Researcher: How do you hold on to a surface that mixes long, positively charged side chains with glycines and an alanine that offer almost nothing to grip? That is the problem posed by this site on a DUF3489 domain-containing protein from Hyphomicrobiales, and the starting point is a helical minibinder of 74 residues.

Target sequence: MRSVESKAERVAAAKTPVKVDEPRAERVTKQERVLTLLSRTDGASIEEMMQATDWQQHSVRGFLAGTVKRKLGFLLTSLKLDDGVRRYRIETRRAR

Starting binder: SPMAEMRRHMQIAREHPGEAVKMLDKMYDIIEDNPGLDLRAVVRELERKIASATAPESRGALQFQKNYVELYIP

Predicted complex (target, then binder):
């Protein structure tokens, strides 16, 4: 198990209260929740994805760009609604 | 212009490193709202500000912003 003493990024995190990283199983569950929200017909806003994961906004946006779009290869689309809120959706192209 | 707003958020993060996350959130909104924005130019501006920053915390804040903006470049 990696603790706070093993990474250079741990030093940057030490500017805030030190915490053990999220357990892998919990992180996977949060990622699955986001993918489920994105799969809905109406998709999800950034705020909804933050609430489902307890992640900060930049972490949600990083997950969308770095994992959902780049690593997992989903087609990620978005639309800004009349109220100014942007909603994100994925299309699944590799059903197995 | 979108680039002028990007520069303002970078400058605030350089002057006030504790604001870097909030400023990045605003920068992301600009990126999403302006598909024609040249993200490589945004990264170059961040690099210029890093090179001229004298405080380690300012360089760190700008590097943090650069890393997250780069995720949007294919």
């Amino acid at each position: 198990m990696r603790s706070v003493e093993s990474k250079a990024e741990r030093v940057a995190a030490a500017k805030t209260p030190v915490k053990v990283d999220e357990p892998r199983a919990e992180r996977v569950t949060k990622q699955e929740r986001v993918l489920t929200l994105l799969s809905r017909t109406d998709g999800a806003s950034i705020e909804e994805m933050m609430q489902a994961t307890d992640w900060q906004q930049h972490s949600v946006r990083g997950f969308l760009a770095g994992t959902v779009k780049r690593k997992l290869g989903f087609l990620l689309t978005s639309l800004k609604l009349d109220d100014g809120v942007r909603r994100y959706r994925i299309e699944t192209r590799r059903a197995r | 212009s979108p680039m002028a707003e990007m520069r303002r958020h970078m400058q605030i993060a350089r002057e006030h490193p504790g604001e870097a996350v909030k400023m990045l959130d605003k920068m992301y909104d600009i990126i999403e709202d302006n598909p024609g924005l040249d993200l490589r130019a945004v990264v170059r501006e961040l690099e210029r500000k890093i090179a001229s920053a004298t405080a380690p915390e300012s360089r760190g804040a700008l590097q943090f912003q650069k890393n997250y903006v780069e995720l949007y470049i294919p």

Modeller: Every structure and every change in binding discussed here is a prediction, not a measurement. In the starting model, the binder's second helix runs past the target's Q57, H58 and R61 and reaches K80, R86 and Y88 on its strands. The binder's fourth helix and the loop after it cover the target's helical stretch from H58 to R70. Each mutant is compared with the working design, meaning the best one so far.

Researcher: I'm tempted to drop L24→M from the panel. Would that mean missing a better binder?

Modeller: No, drop it; predicted binding declines sharply. L24, on the binder's second helix, only grazes the target's H58, yet with methionine there is no reliable model of the complex. So faint a contact doesn't explain the loss. The branched leucine may support the binder's own packing in a way that flexible methionine cannot.

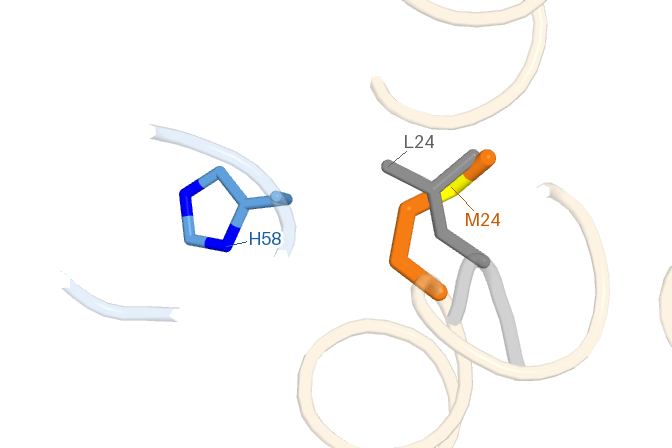
L24→M overlaid on the earlier pose beside the target's H58, with the old side chain gray, the new one orange and target residues blue. Dashes in these pictures mark polar contacts in a single prediction; some don't hold up in repeat predictions, and the text doesn't count them.

Researcher: Does the D25→Q mutant bind the target more tightly than the working design?

Modeller: No; predicted binding is much weaker. D25, in the same helix, rests against the target's Q57, and glutamine still does. The binder's Y68 also picks up a contact with the target's P17. Neither observation accounts for the result. The mutation both removes a charge and lengthens the side chain, and this mutant alone cannot separate those effects.

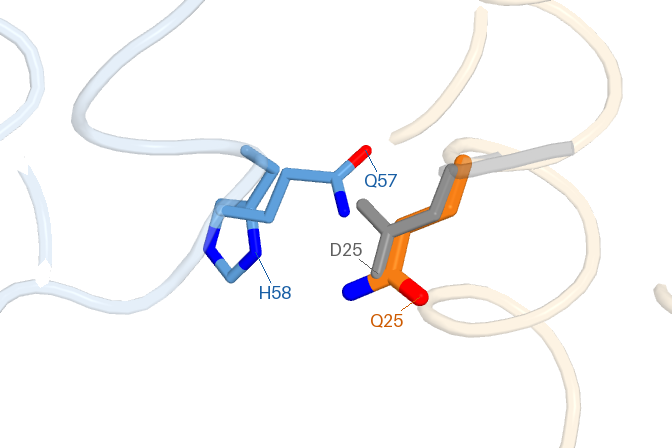
D25→Q with the target's Q57 and H58.

Researcher: Before I put E32→Q on the order sheet, does it hurt binding?

Modeller: Yes, predicted binding suffers badly. E32, further along the second helix, lies against the target's R86 and Y88 and has a backbone hydrogen bond with R86. With glutamine, the binder has no dependable placement. The two side chains are nearly the same shape, so the likely loss is the negative charge, which suits this arginine-rich patch.

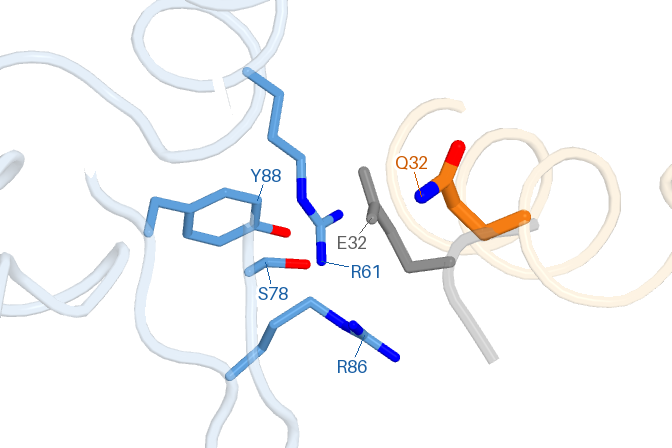
E32→Q overlaid on the earlier pose, with the target's R61, S78, R86 and Y88.

Researcher: Would I miss a better binder by leaving out F64→S?

Modeller: No, leave it out; computed binding falls steeply. F64, on the binder's fourth helix, presses its ring against the target's H58. Serine keeps no lasting contact with the target, and the binder's Y28 loses its hold on H58 too. I infer that the phenylalanine helps organize a pocket around the histidine, which a small polar side chain cannot do.

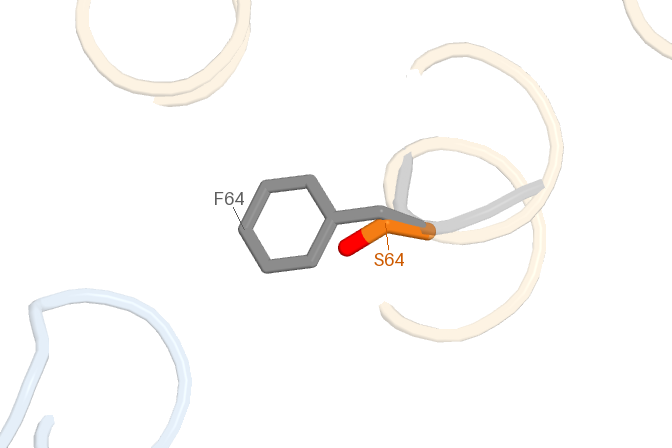
F64→S, with the earlier binder overlaid on the new pose and no target residue near enough to draw.

Researcher: And does F64→Y bind more tightly than the working design?

Modeller: No; it is predicted to be far weaker. Tyrosine keeps the ring that meets the target's H58, but the model cannot settle on a bound arrangement. The only addition is a hydroxyl, so perhaps the pocket lacks room for it or offers it no hydrogen-bond partner.

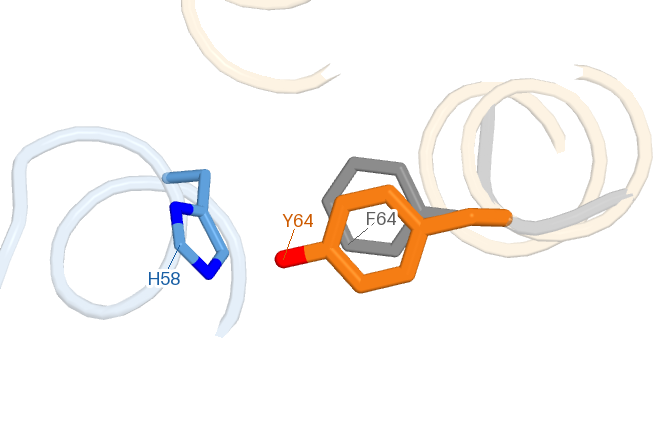
F64→Y overlaid on the earlier pose, with the target's H58.

Researcher: If I order D29→W, am I hurting binding?

Modeller: Yes, severely, according to the prediction. D29, on the second helix, forms a salt bridge with the target's R61, and the tryptophan mutant yields no trustworthy complex. An indole can stack on an arginine, but here it takes away a complementary charge and adds considerable bulk. Either could be responsible.

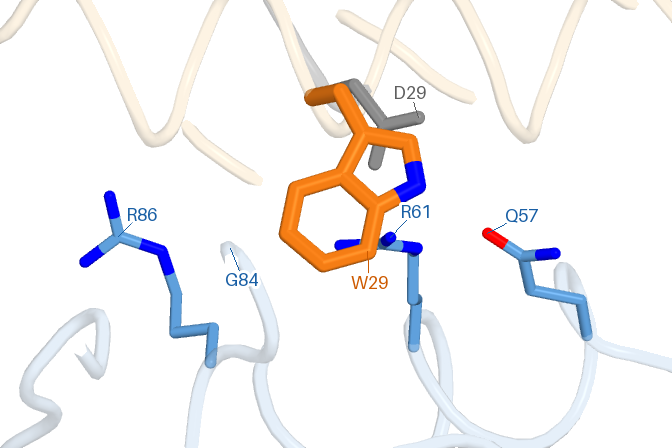
D29→W overlaid on the earlier pose, with the target's Q57, R61, G84 and R86.

Researcher: Suppose I strike D33→Q from the panel. Do I lose a better binder?

Modeller: No, strike it; expected binding drops a long way. The binder's D33 makes salt bridges with K80 and R86 on the target's strands. With glutamine, no convincing pose emerges. An amide can accept hydrogen bonds but cannot balance those positive charges, which is probably what this spot requires.

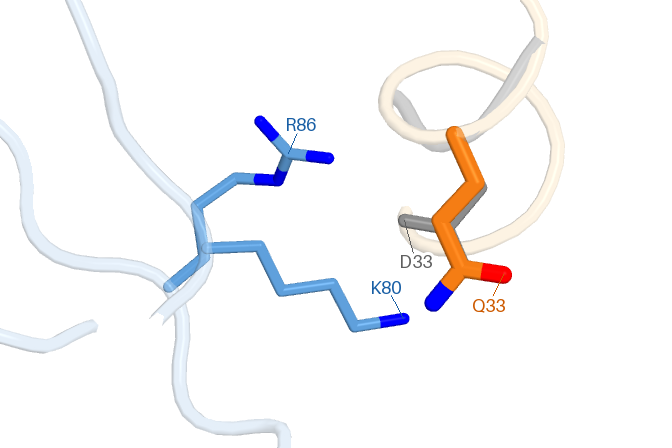
D33→Q overlaid on the earlier pose, with the target's K80 and R86.

Researcher: Does H9→Y bind the target more tightly than the working design?

Modeller: Yes, it is predicted to bind more tightly, and it joins the working design. Position 9 is on the binder's first helix, and neither histidine nor tyrosine makes sustained contact with the target, so the interface doesn't explain the gain. Tyrosine might steady the binder's own fold, but that is conjecture.

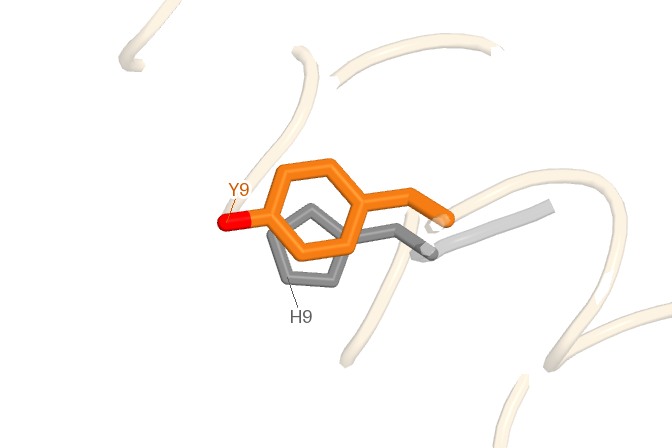
H9→Y, with no target residue near enough to draw.

Researcher: Before F64→L goes on the order sheet, does it harm binding?

Modeller: Yes, modelled binding suffers greatly. Leucine is hydrophobic, but it doesn't maintain the phenylalanine's contact with the target's H58, and the binder's L24 loses touch with that histidine as well. Taken with serine and tyrosine, this suggests that the position needs the reach and flat face of a ring, without a polar tip.

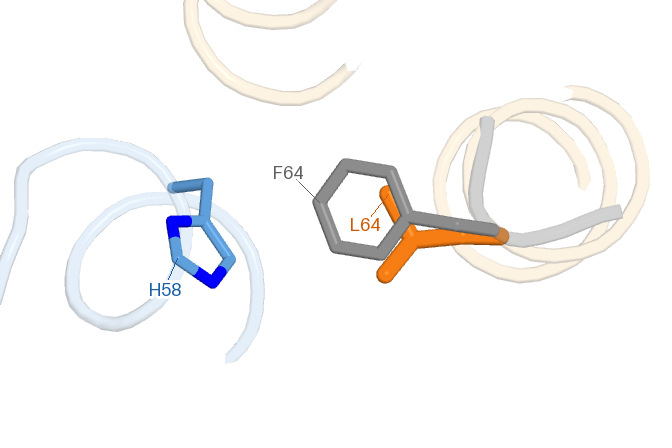
F64→L with the target's H58.

Researcher: I'm inclined to skip D25→N. Would that mean missing a better binder?

Modeller: Yes, keep it; it is predicted to bind better, so the working design now carries H9→Y + D25→N. Asparagine sits against the target's Q57 just as aspartate does. The changes appear elsewhere: the binder's E32 gains salt bridges with the target's R61 and R86 and a hydrogen bond to Y88, while the binder's L71 loses a backbone hydrogen bond with R70. Asparagine and glutamine are both neutral, so glutamine's poor showing more likely reflects length than lost charge. Removing the acid here may leave R61 freer to pair with E32.

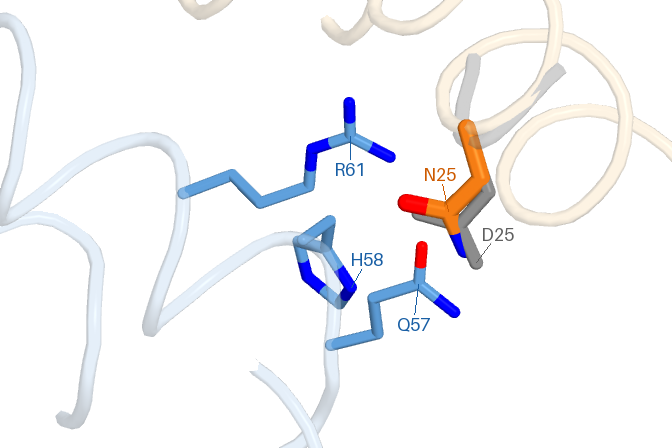
D25→N with the target's Q57, H58 and R61.

Researcher: On this updated working design, does F64→S give tighter binding?

Modeller: No; predicted binding is again much weaker. Serine gives up the contact with the target's H58, and the binder shifts position. Its V21 and L24 leave H58, and its N25 leaves Q57. In the new arrangement the binder's D29 pairs with R86 and its L71 meets H58, but these evidently don't compensate. The phenylalanine appears to help set how the whole binder sits.

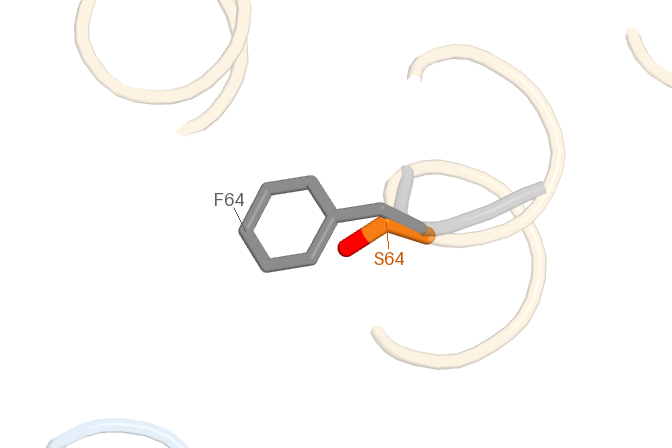
F64→S, with the preceding working design overlaid on the new pose and no target residue near enough to draw.

Researcher: Would ordering Y28→L cost me any binding?

Modeller: No, the prediction is that it helps, and it is carried forward alongside H9→Y + D25→N. By this stage Y28, on the second helix, leans on the target's R61. Leucine keeps that packing and adds a backbone hydrogen bond with R61, although the binder's L24 slips off H58. Leucine's side chain cannot hydrogen-bond, so I infer that its smaller size lets the helix and the arginine come together more favorably.

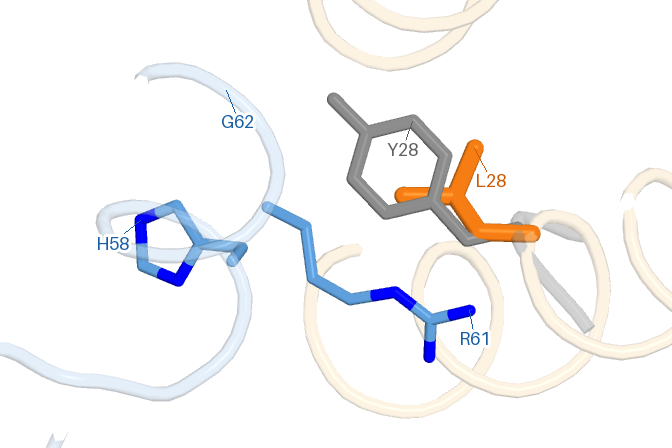
Y28→L with the target's H58, R61 and G62.

Researcher: If I drop Y72→W, am I passing over a better binder?

Modeller: No, it is predicted to bind about the same, so the working design keeps tyrosine. Y72, at the end of the binder's fourth helix, covers the target's A65. Tryptophan does so too and also reaches R61. There seems to be room for a larger ring, but the added contact brings no clear benefit.

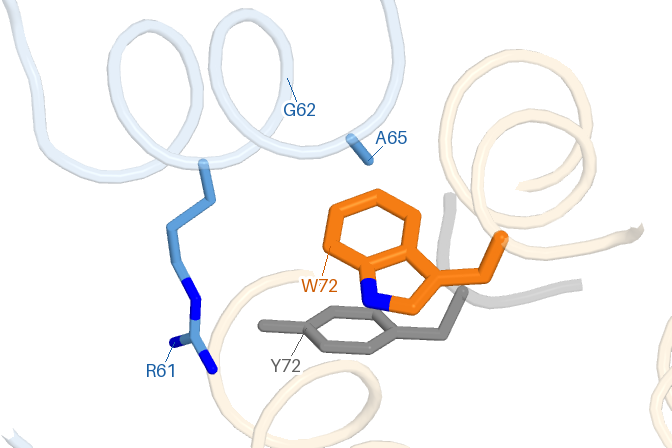
Y72→W with the target's R61, G62 and A65.

Researcher: Does Y72→D hold the target more tightly than the working design?

Modeller: No; computed binding is far weaker. Aspartate loses the contact with the target's A65 and merely brushes Y88. The binder moves, its L28 loses the backbone hydrogen bond with R61, and its L71 comes away from G66. Although the site is basic overall, an alanine offers a carboxylate nothing. Either large ring can cover that nonpolar patch, which is probably this position's job.

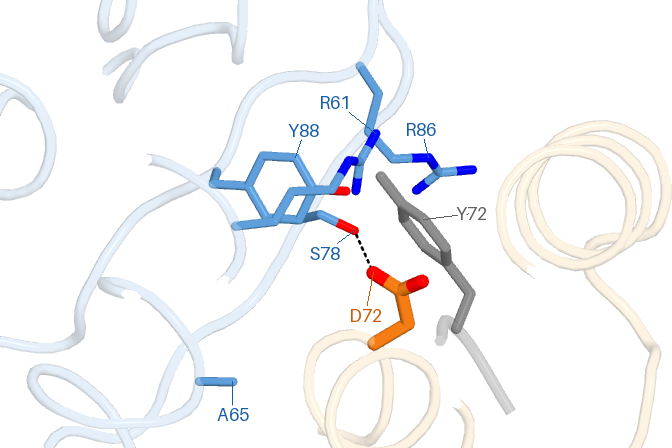
Y72→D with the target's R61, A65, S78, R86 and Y88.

Researcher: Before I order D33→Y, tell me whether it hurts binding.

Modeller: Yes, predicted binding suffers heavily. Tyrosine cannot reproduce the aspartate's salt bridges with the target's K80 and R86, and the complex is no longer modelled with any confidence. Glutamine and tyrosine are very different in shape but both uncharged, which points to the missing carboxylate as the common cause.

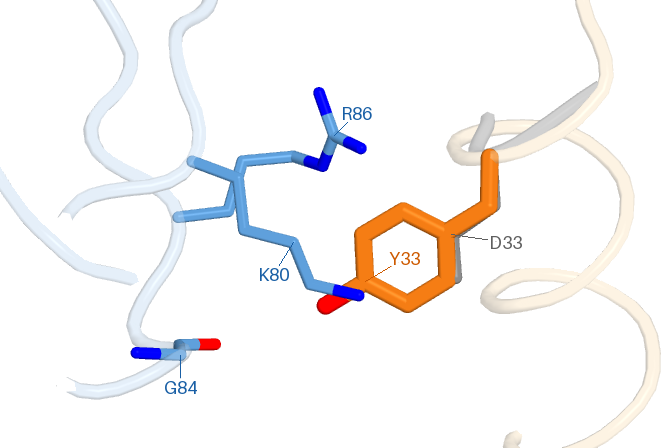
D33→Y overlaid on the earlier pose, with the target's K80, G84 and R86.

Researcher: I'm tempted to cut L24→H. Would I be missing a better binder?

Modeller: No, cut it; expected binding declines sharply. Histidine, like leucine, only skims the target's H58, so the contacts offer no explanation. Since methionine also fares badly, I suspect that leucine's particular shape matters within the binder.

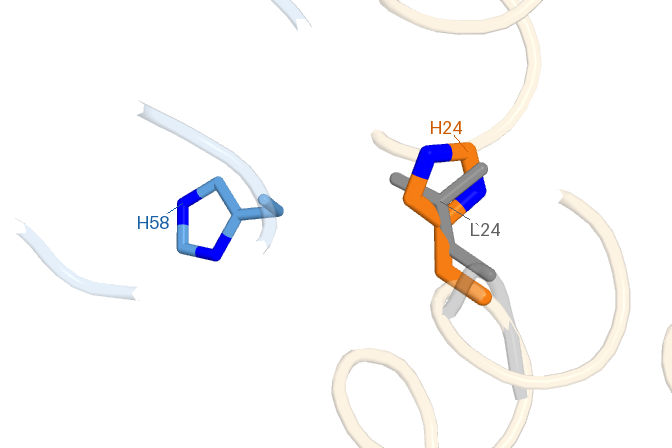
L24→H with the target's H58.

Researcher: Which design comes out best overall?

Modeller: The one carrying H9→Y + D25→N + Y28→L, which is predicted to bind far better than the starting design and has a confidently modelled interface.

Final binder: SPMAEMRRYMQIAREHPGEAVKMLNKMLDIIEDNPGLDLRAVVRELERKIASATAPESRGALQFQKNYVELYIP

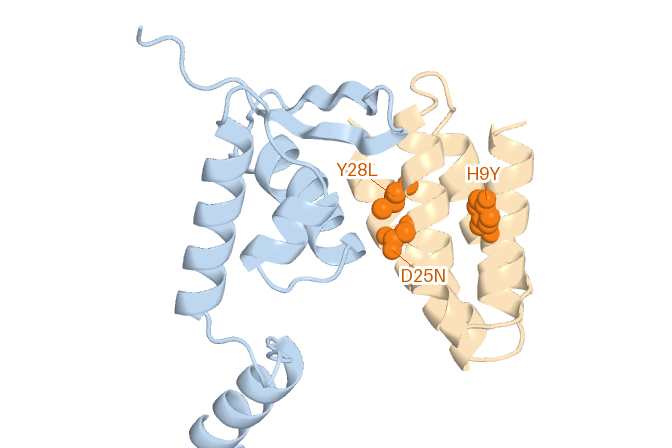
The whole final complex, with the target pale blue, the binder pale orange and the side chains that differ from the start as orange spheres.

Researcher: So what does this target want from a binder?

Modeller: The predictions favor acids at binder positions 29, 32 and 33, facing the target's R61, K80 and R86, with E32 also hydrogen-bonding to Y88. Nearby they favor compact, neutral side chains: asparagine at 25 against Q57 and leucine at 28 against R61, each with a backbone hydrogen bond to that arginine in the final model.

The target's H58 is best served by phenylalanine at 64, accompanied by the binder's V21 and Y68. A large aromatic at 72 suits A65. The binder's Y68 and L71 cover the glycine-bearing face, and its E70, L71 and I73 make backbone hydrogen bonds with R70, though none of these is tested by mutation. Leucine at 24 and tyrosine at 9 are favored for reasons the contacts don't reveal.

The predictions argue against replacing the acids at 29, 32 and 33 with neutral residues, lengthening position 25, putting an acid at 72, or swapping L24 or F64, even for close chemical relatives.